# Design review: a nanobody against a Sphingobacterium DUF4286 protein

The site on this DUF4286 domain-containing protein from Sphingobacterium poses a mixed chemical problem. Nonpolar leucine, proline and valine side chains from helices and loops lie beside a strand that offers backbone hydrogen bonds and polar amide side chains. A binder has to cover the greasy surface while compensating any polar group that it takes out of water.

Target sequence: MYMYNISIIVEDSAQADALNWITSSYLPNLPVQHKPQLLNLLDSPHEGHTYSLQLKFDERDTLEDFKSEYLYQLQNYLATNHPERAFIFDSTMKYL

Starting nanobody (VHH): EVQLVESGGGVVQPGGSLRLSCAASGFIPRYFASYWYRQAAGIERELIASIDSGGSTDYVDSVKGRFTISRDNSENTMYLQMNSLRAEDTGLYYCASKYLEEDEDVIELDLYWGQGTLVTVSS

Backbone model:
């Protein structure tokens, strides 16, 4: 069992539009079997707003398939609509 | 928490009609889409029809023109009208609905399933 985290860091100027797209278009179309959850990261060291999108995977191959399709969509949205005003950072964790 | 309950299954002759219902109850979160699946004996569950929150529908070829999915948003109830039924339509029919649930600090995507209703098409 793996936890995959995507940190999404957006400047104030991009926050409302990016969050609206994530909650209205991106999140609802993610694969439900991975139980996606979006959290607001409260005490972030980054300026602006930081969100945590967390997903669960049984196998790394399935996670790599998710990255090639869904992480790519998120990266493209941010690069197209909010260039230099939004960043993502991901991490993969294994349950002990 | 959402609960889905199917009804309307039964035994019909070939060429007959049935209307399945799927009623949602409990705290109903933000609705996105609903689905009908069917499962014949020894076969994996098959998606046959879908409807989204905007009313856009899609069907597999084997049911196009015979089955119609619809939704009454005021009643939180989804329907499958099945006409011109064939023996190969026999199986368990499941509804499923996708919601975006918002808790105080978490936004979560969930898929809920009904328990199934049996449709038997036989002479």
């Amino acid at each position: 069992m793996y936890m995959y985290n995507i940190s999404i860091i957006v400047e104030d100027s991009a926050q409302a539009d990016a969050l609206n797209w994530i909650t209205s278009s991106y999140l609802p179309n993610l694969p439900v079997q991975h139980k996606p959850q979006l959290l607001n990261l409260l005490d972030s060291p980054h300026e602006g707003h930081t969100y945590s999108l967390q997903l669960k995977f049984d196998e790394r191959d399935t996670l790599e398939d998710f990255k090639s399709e869904y992480l790519y969509q998120l990266q493209n949205y941010l690069a197209t609509n909010h260039p230099e005003r939004a960043f993502i950072f991901d991490s993969t964790m294994k349950y002990l | 928490e959402v609960q889905l309950v199917e009804s309307g299954g039964g035994v019909v002759q070939p060429g007959g009609s049935l209307r399945l219902s799927c009623a949602a109850s409990g705290f109903i979160p933000r609705y996105f889409a609903s689905y009908w699946y069917r499962q014949a004996a020894g076969i994996e569950r098959e998606l046959i029809a879908s409807i989204d929150s905007g009313g856009s529908t899609d069907y597999v070829d084997s049911v196009k023109g015979r089955f119609t999915i619809s939704r009454d948003n005021s009643e939180n109830t989804m329907y499958l009208q099945m006409n011109s039924l064939r023996a190969e339509d026999t199986g368990l029919y499941y509804c499923a609905s996708k919601y975006l649930e918002e808790d105080e600090d978490v936004i979560e995507l969930d898929l809920y399933w009904g328990q199934g209703t049996l449709v038997t098409v036989s002479s």

Residues are numbered sequentially along each chain, not by an antibody scheme. All structures, and all judgments of whether binding rises, falls or holds, are computed rather than measured.

The starting binder works mostly through CDR3, which runs along the target strand and reaches the neighboring nonpolar surface, while CDR1 adds a contact with target Pro28. Each round makes one or two replacements in the incumbent, the best design so far, and is compared with it.

## CDR3 between the strand and the helices

Round 1 makes L109K. Binder Leu109 rests against target Pro28, Val32 and Pro36, and its backbone hydrogen-bonds to that of Pro36. Under L109K, predicted affinity for the target goes down. The variant cannot be placed reliably on the target, so its contacts are unknown. A long, charged side chain is probably a poor match for these nonpolar neighbors.

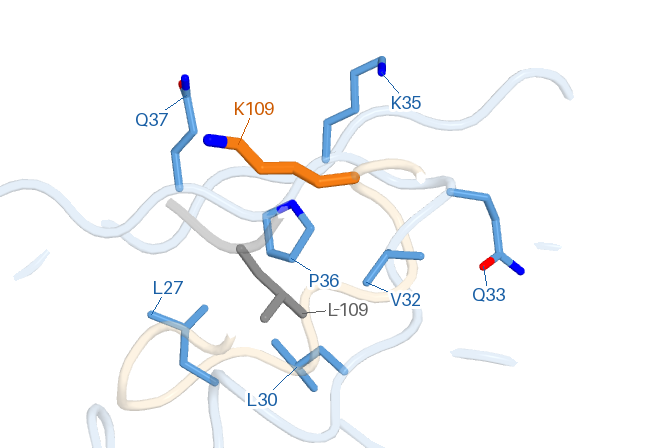
L109K laid onto the earlier design's pose, with the old side chain in gray, the new one in orange, and target residues including Leu27, Val32 and Pro36 in blue. These views use one predicted model apiece and draw its polar contacts as dashes; the text follows the consensus of the predictions, so the two can differ.

Round 2 makes E108Q+L109W. Binder Glu108 lies against target Gln37, next to Leu109 and its nonpolar partners. The predicted effect of the pair on binding is detrimental. No dependable bound arrangement emerges. Tryptophan may be too bulky for the space leucine fills, but this round cannot separate the two replacements.

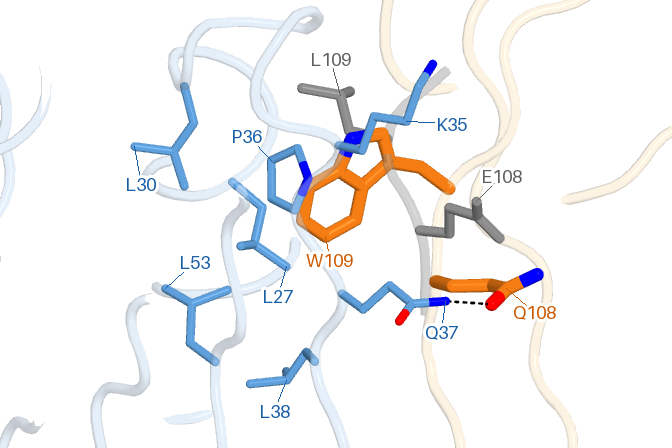
E108Q+L109W, shown with target Leu27, Leu30, Pro36, Gln37 and Leu38.

Round 3 makes I107R. Binder Ile107 contacts target Leu27 and Leu38 and shares a backbone hydrogen bond with Leu38. Against the incumbent, still the starting design, I107R is predicted to give a poorer binder. Its position on the target is uncertain. The likely cost is that a charged guanidinium group now occupies a spot where hydrocarbon met two leucines.

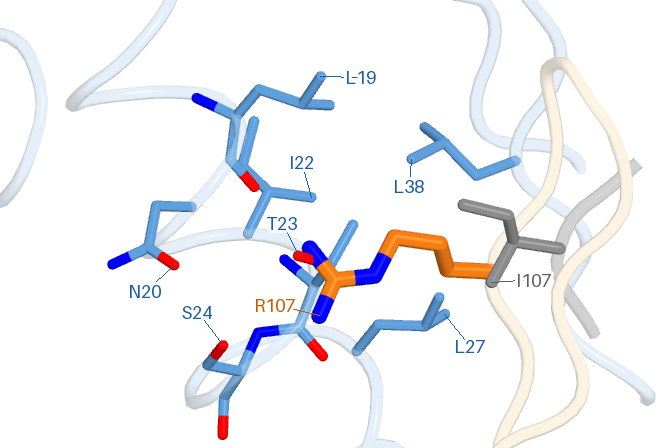
I107R laid onto the earlier design's pose, near target Thr23, Ser24, Leu27 and Leu38.

Round 4 makes E108S, replacing the binder glutamate that leans on target Gln37. What E108S does, in the model, is boost binding. Ser108 forms a hydrogen bond with Gln37, where glutamate only made contact. A short hydroxyl side chain plausibly meets the amide at a suitable distance, with little flexibility to lose and no charge to draw out of water. E108S is carried forward.

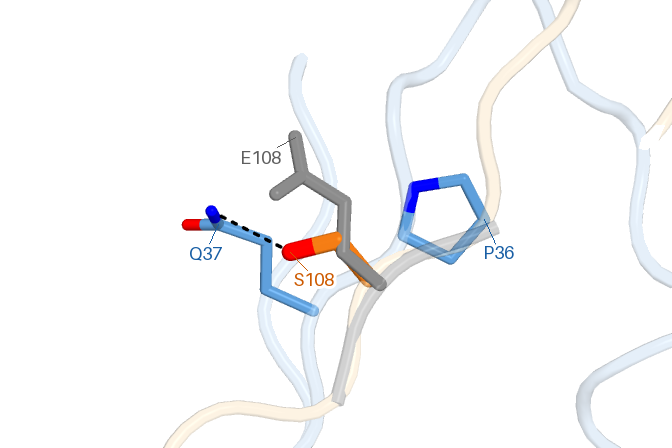
E108S beside target Pro36 and Gln37.

Round 5 makes D110V. Binder Asp110 has no persistent contact with the target. The calculations indicate that D110V favors complex formation. Val110 only grazes target Val32, which seems too little to explain the gain. Removing a charge near nonpolar surface may help, as may valine's preference for an extended backbone. The incumbent now carries E108S+D110V.

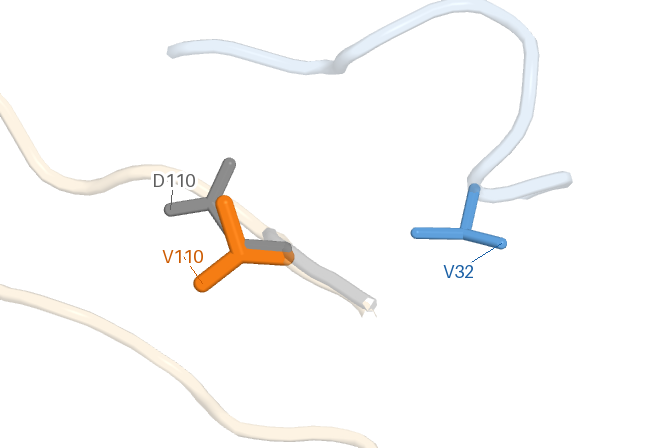
D110V with target Val32.

Round 6 makes S108I, at the binder serine that hydrogen-bonds to target Gln37. Under S108I, computed affinity drops sharply. Ile108 lies against Gln37 without that bond, and a new backbone hydrogen bond between binder Asp105 and target Asn40 does not make up the loss. A bulky hydrocarbon probably leaves the glutamine amide without a partner and may shift the loop. Ser108 stays.

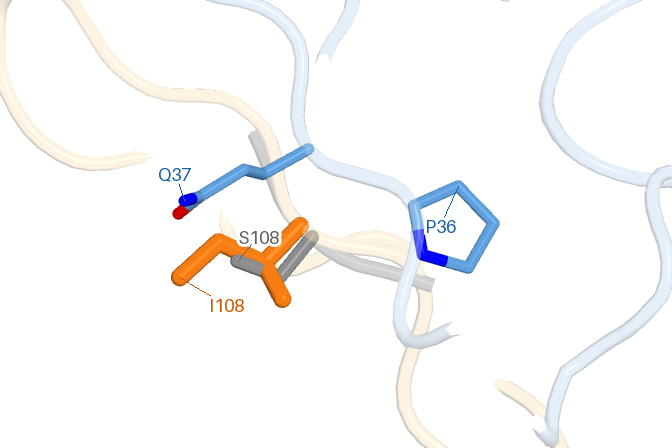
S108I beside target Pro36 and Gln37.

## CDR1 and the helix at target Pro28

Round 7 makes F32W. Binder Phe32 sits against target Pro28. The predicted effect of F32W on binding is about neutral, and the incumbent stands. Trp32 reaches target Ser24 as well as Pro28, and binder Lys98 recovers a contact with target Val32 that it has in the starting design. The extra surface covered by the larger ring apparently brings little net benefit.

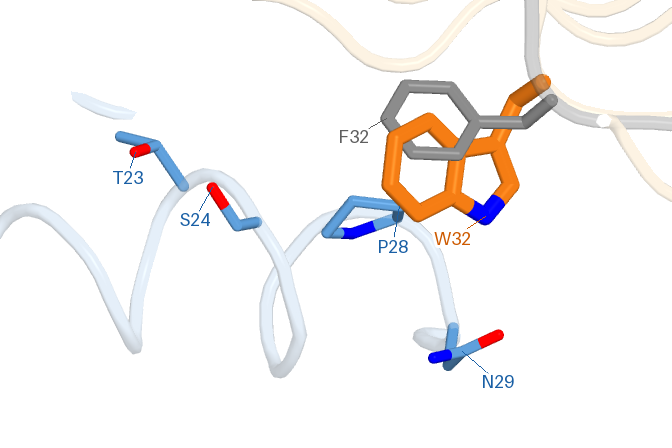
F32W with target Thr23, Ser24, Pro28 and Asn29.

Round 8 makes F32N, exchanging the same ring on target Pro28 for a small polar amide. Against the incumbent, F32N is predicted to leave binding essentially unchanged, and it is not adopted. Asn32 only brushes Pro28. Binder Lys98 again picks up target Val32, while binder Leu109 loses a contact that it makes with target Leu30 in the incumbent. Since both a larger and a smaller residue are tolerated, the aromatic contact probably contributes little.

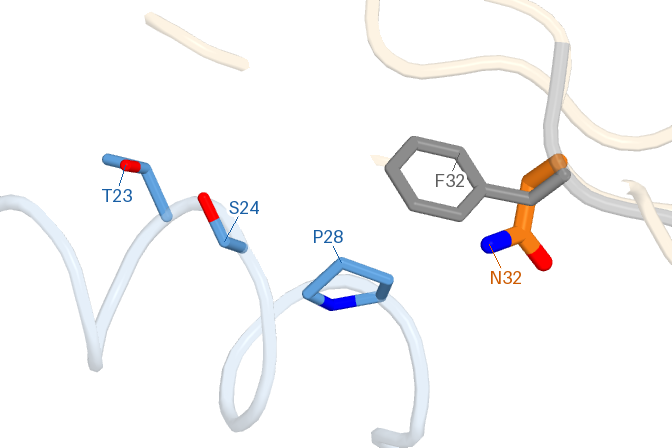
F32N with target Thr23, Ser24 and Pro28.

## The nonpolar patch and the adjoining strand

Round 9 makes L109M. In the incumbent, binder Leu109 nestles among target Pro28, Leu30, Val32 and Pro36 and keeps its backbone bond to Pro36. What L109M is expected to do is reduce binding severely. The model yields no trustworthy placement for the variant. Methionine is nonpolar and close to leucine in volume, so the result suggests that shape matters too: a flexible, unbranched chain may not fill the space as leucine's forked tip does.

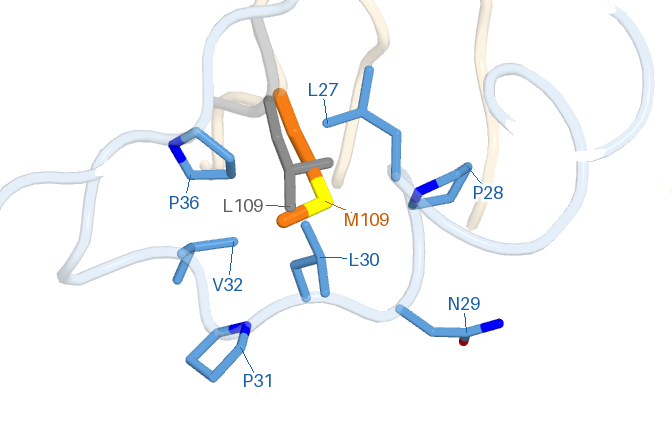
L109M among target Leu27, Pro28, Leu30, Val32 and Pro36.

Round 10 makes L109W alone, replacing the same leucine between the target's Pro28 and Pro36. The calculations indicate that L109W strongly disfavors complex formation. The bound geometry is again unresolved. Tryptophan thus carries a predicted penalty without E108Q, most likely because its rigid indole is too large for the recess. Leu109 stays.

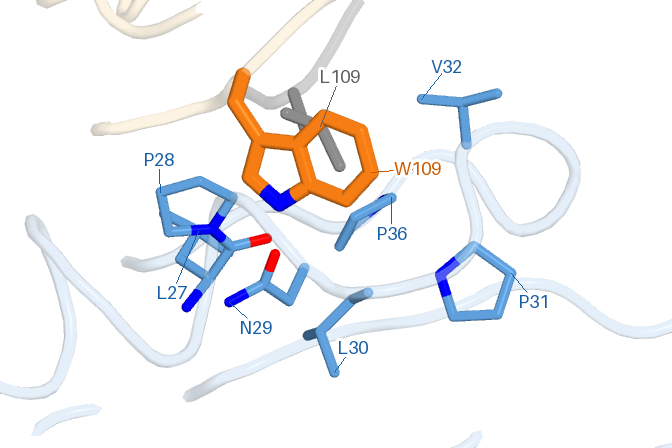
L109W among target Leu27, Pro28, Leu30, Val32 and Pro36.

Round 11 makes V106T. Binder Val106 lies across Gln37 and Leu39 of the target strand. Under V106T, predicted affinity holds roughly steady, and the incumbent is retained. Thr106 keeps the Gln37 contact but loses Leu39, while binder Arg30 comes into contact with target Ser24. Threonine preserves valine's branched shape with a hydroxyl in place of one methyl, which may be adequate beside a partly polar surface.

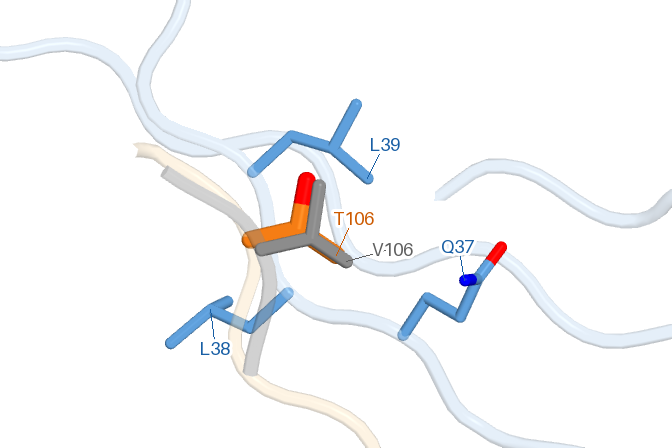
V106T alongside target Gln37, Leu38 and Leu39.

## CDR1 and CDR3 around the helical surface

Round 12 makes Y31F+F32V. Binder Tyr31 has no lasting target contact, and Phe32 rests on target Pro28. The computed effect of the pair on binding is favorable. Phe31 also stays clear of the target, the binder's new Val32 keeps the Pro28 contact, and binder Lys98 regains the target's Val32. That lysine contact also appears in two neutral rounds, so the contacts do not account for the gain. CDR1 may settle differently, but neither replacement can be credited alone. Both join E108S+D110V in the incumbent.

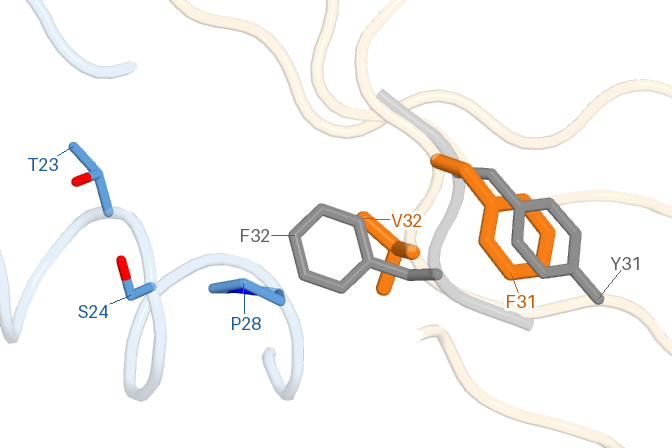
Y31F+F32V with target Thr23, Ser24 and Pro28.

Round 13 makes D103T. Binder Asp103 belongs to an acidic stretch of CDR3 and has no regular partner on the target. Against the incumbent, D103T is predicted to give an about equal binder, and it is not kept. Thr103 has no partner either, which suggests that the charge at this position matters little to the interface.

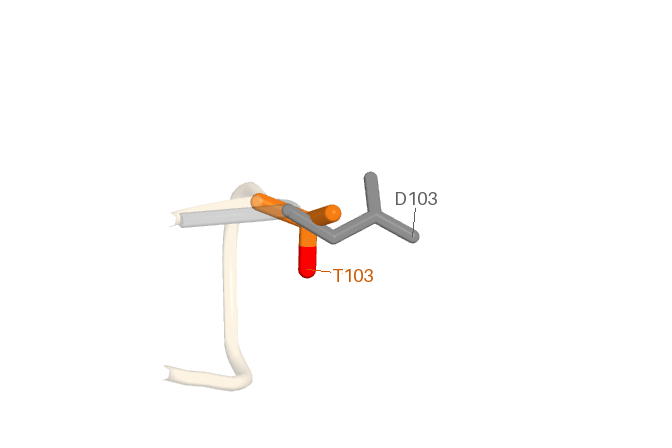
D103T, with no target residue close enough to be drawn.

Round 14 makes A33I+L109V. Binder Ala33, in CDR1, makes no consistent target contact, whereas Leu109 touches target Pro28, Leu30, Val32 and Pro36. What the pair does is greatly reduce predicted binding, so the incumbent stands. Ile33 remains off the target. Val109 keeps the contact and backbone bond with Pro36 and touches target Leu27, but loses Pro28, Leu30 and Val32. Valine is probably too short to span the patch, although a disturbance from the larger Ile33 cannot be excluded.

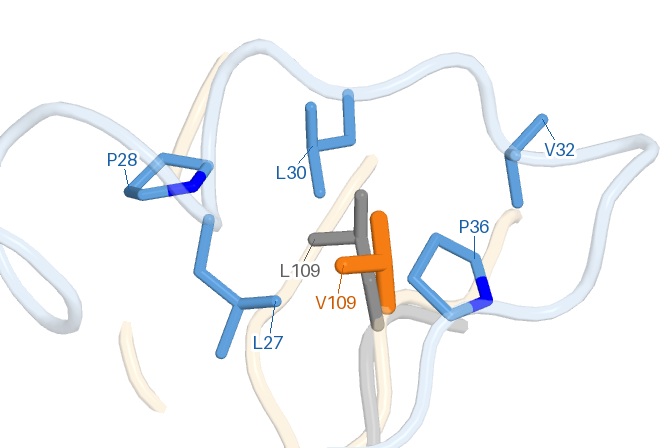
L109V among target Leu27, Pro28, Leu30, Val32 and Pro36.

## The strand from target Gln37 to Asn40

Round 15 makes D105P. Binder Asp105 has glancing contacts with target Leu38, Leu39 and Asn40. The calculations indicate that D105P disfavors complex formation, and Asp105 stays. Pro105 still skims Leu38 and Leu39 but no longer reaches Asn40. So light a contact hardly explains the result. Proline restricts the backbone and lacks an amide hydrogen, and either property could hinder the loop's approach to the strand.

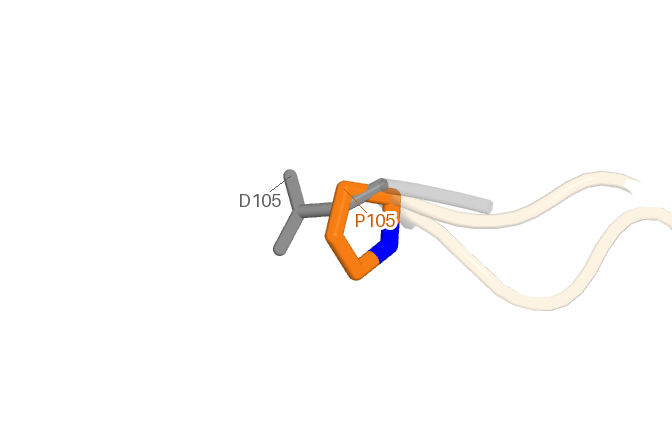
D105P, with no target residue near enough to appear.

Round 16 makes S108L, replacing the binder hydroxyl that bonds to target Gln37. Under S108L, modelled affinity goes down. Leu108 touches Gln37, but its side chain cannot form a hydrogen bond. Glutamate, isoleucine and leucine all make simple contact here and all rank below serine, which supports the inference that the position suits a small hydrogen-bonding residue.

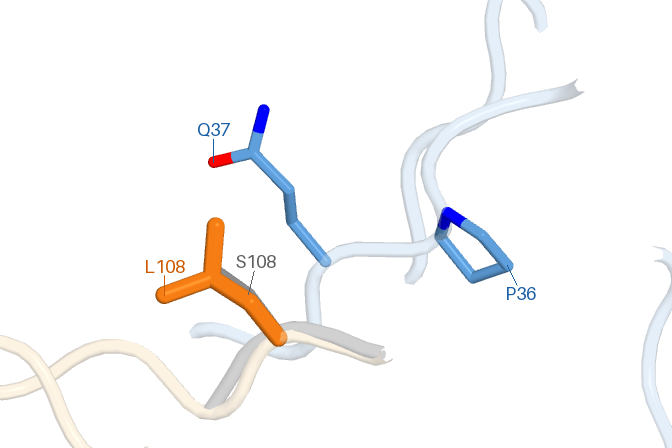
S108L beside target Pro36 and Gln37.

## The whole interface

The best design in the series carries Y31F+F32V+E108S+D110V. It is predicted to bind far better than the starting design, and its modelled interface is moderately confident.

Final sequence: EVQLVESGGGVVQPGGSLRLSCAASGFIPRFVASYWYRQAAGIERELIASIDSGGSTDYVDSVKGRFTISRDNSENTMYLQMNSLRAEDTGLYYCASKYLEEDEDVISLVLYWGQGTLVTVSS

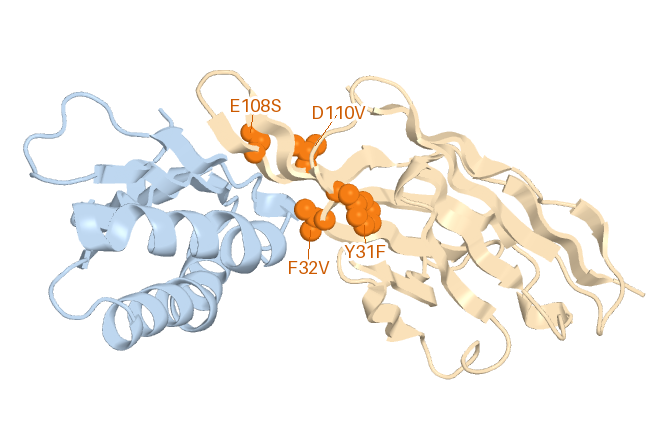
The whole final complex, with the target in pale blue, the binder in pale orange and the side chains that differ from the start as orange spheres.

The predictions favor a CDR3 held by backbone hydrogen bonds, from binder Ile107 to target Leu38 and from binder Leu109 to target Pro36, with side chains that alternate in character. Position 107 suits a nonpolar residue against target Leu27, although arginine is the only alternative examined. Position 108 suits serine, small and able to bond with target Gln37. Position 109 suits leucine, which covers target Pro28, Leu30, Val32 and Pro36. Every variant that replaces it ranks lower.

Around this core, binder Leu100 meets target Leu27, binder Lys98 and Leu111 meet target Val32, Lys98 bonds to the backbone of target Pro28, and binder Arg30 bonds to target Ser24. None of these binder positions is varied, so their importance is untested. The predictions prefer valine to aspartate at binder position 110 and favor the binder's Phe31 and Val32 as a pair. They tolerate threonine at 103 or 106 and quite different side chains at 32.

The binder changes that the predictions argue against are a positive charge at 107 or 109, a bulky hydrocarbon at 108, proline at 105, and departures from leucine's size and shape at 109, even one as mild as methionine.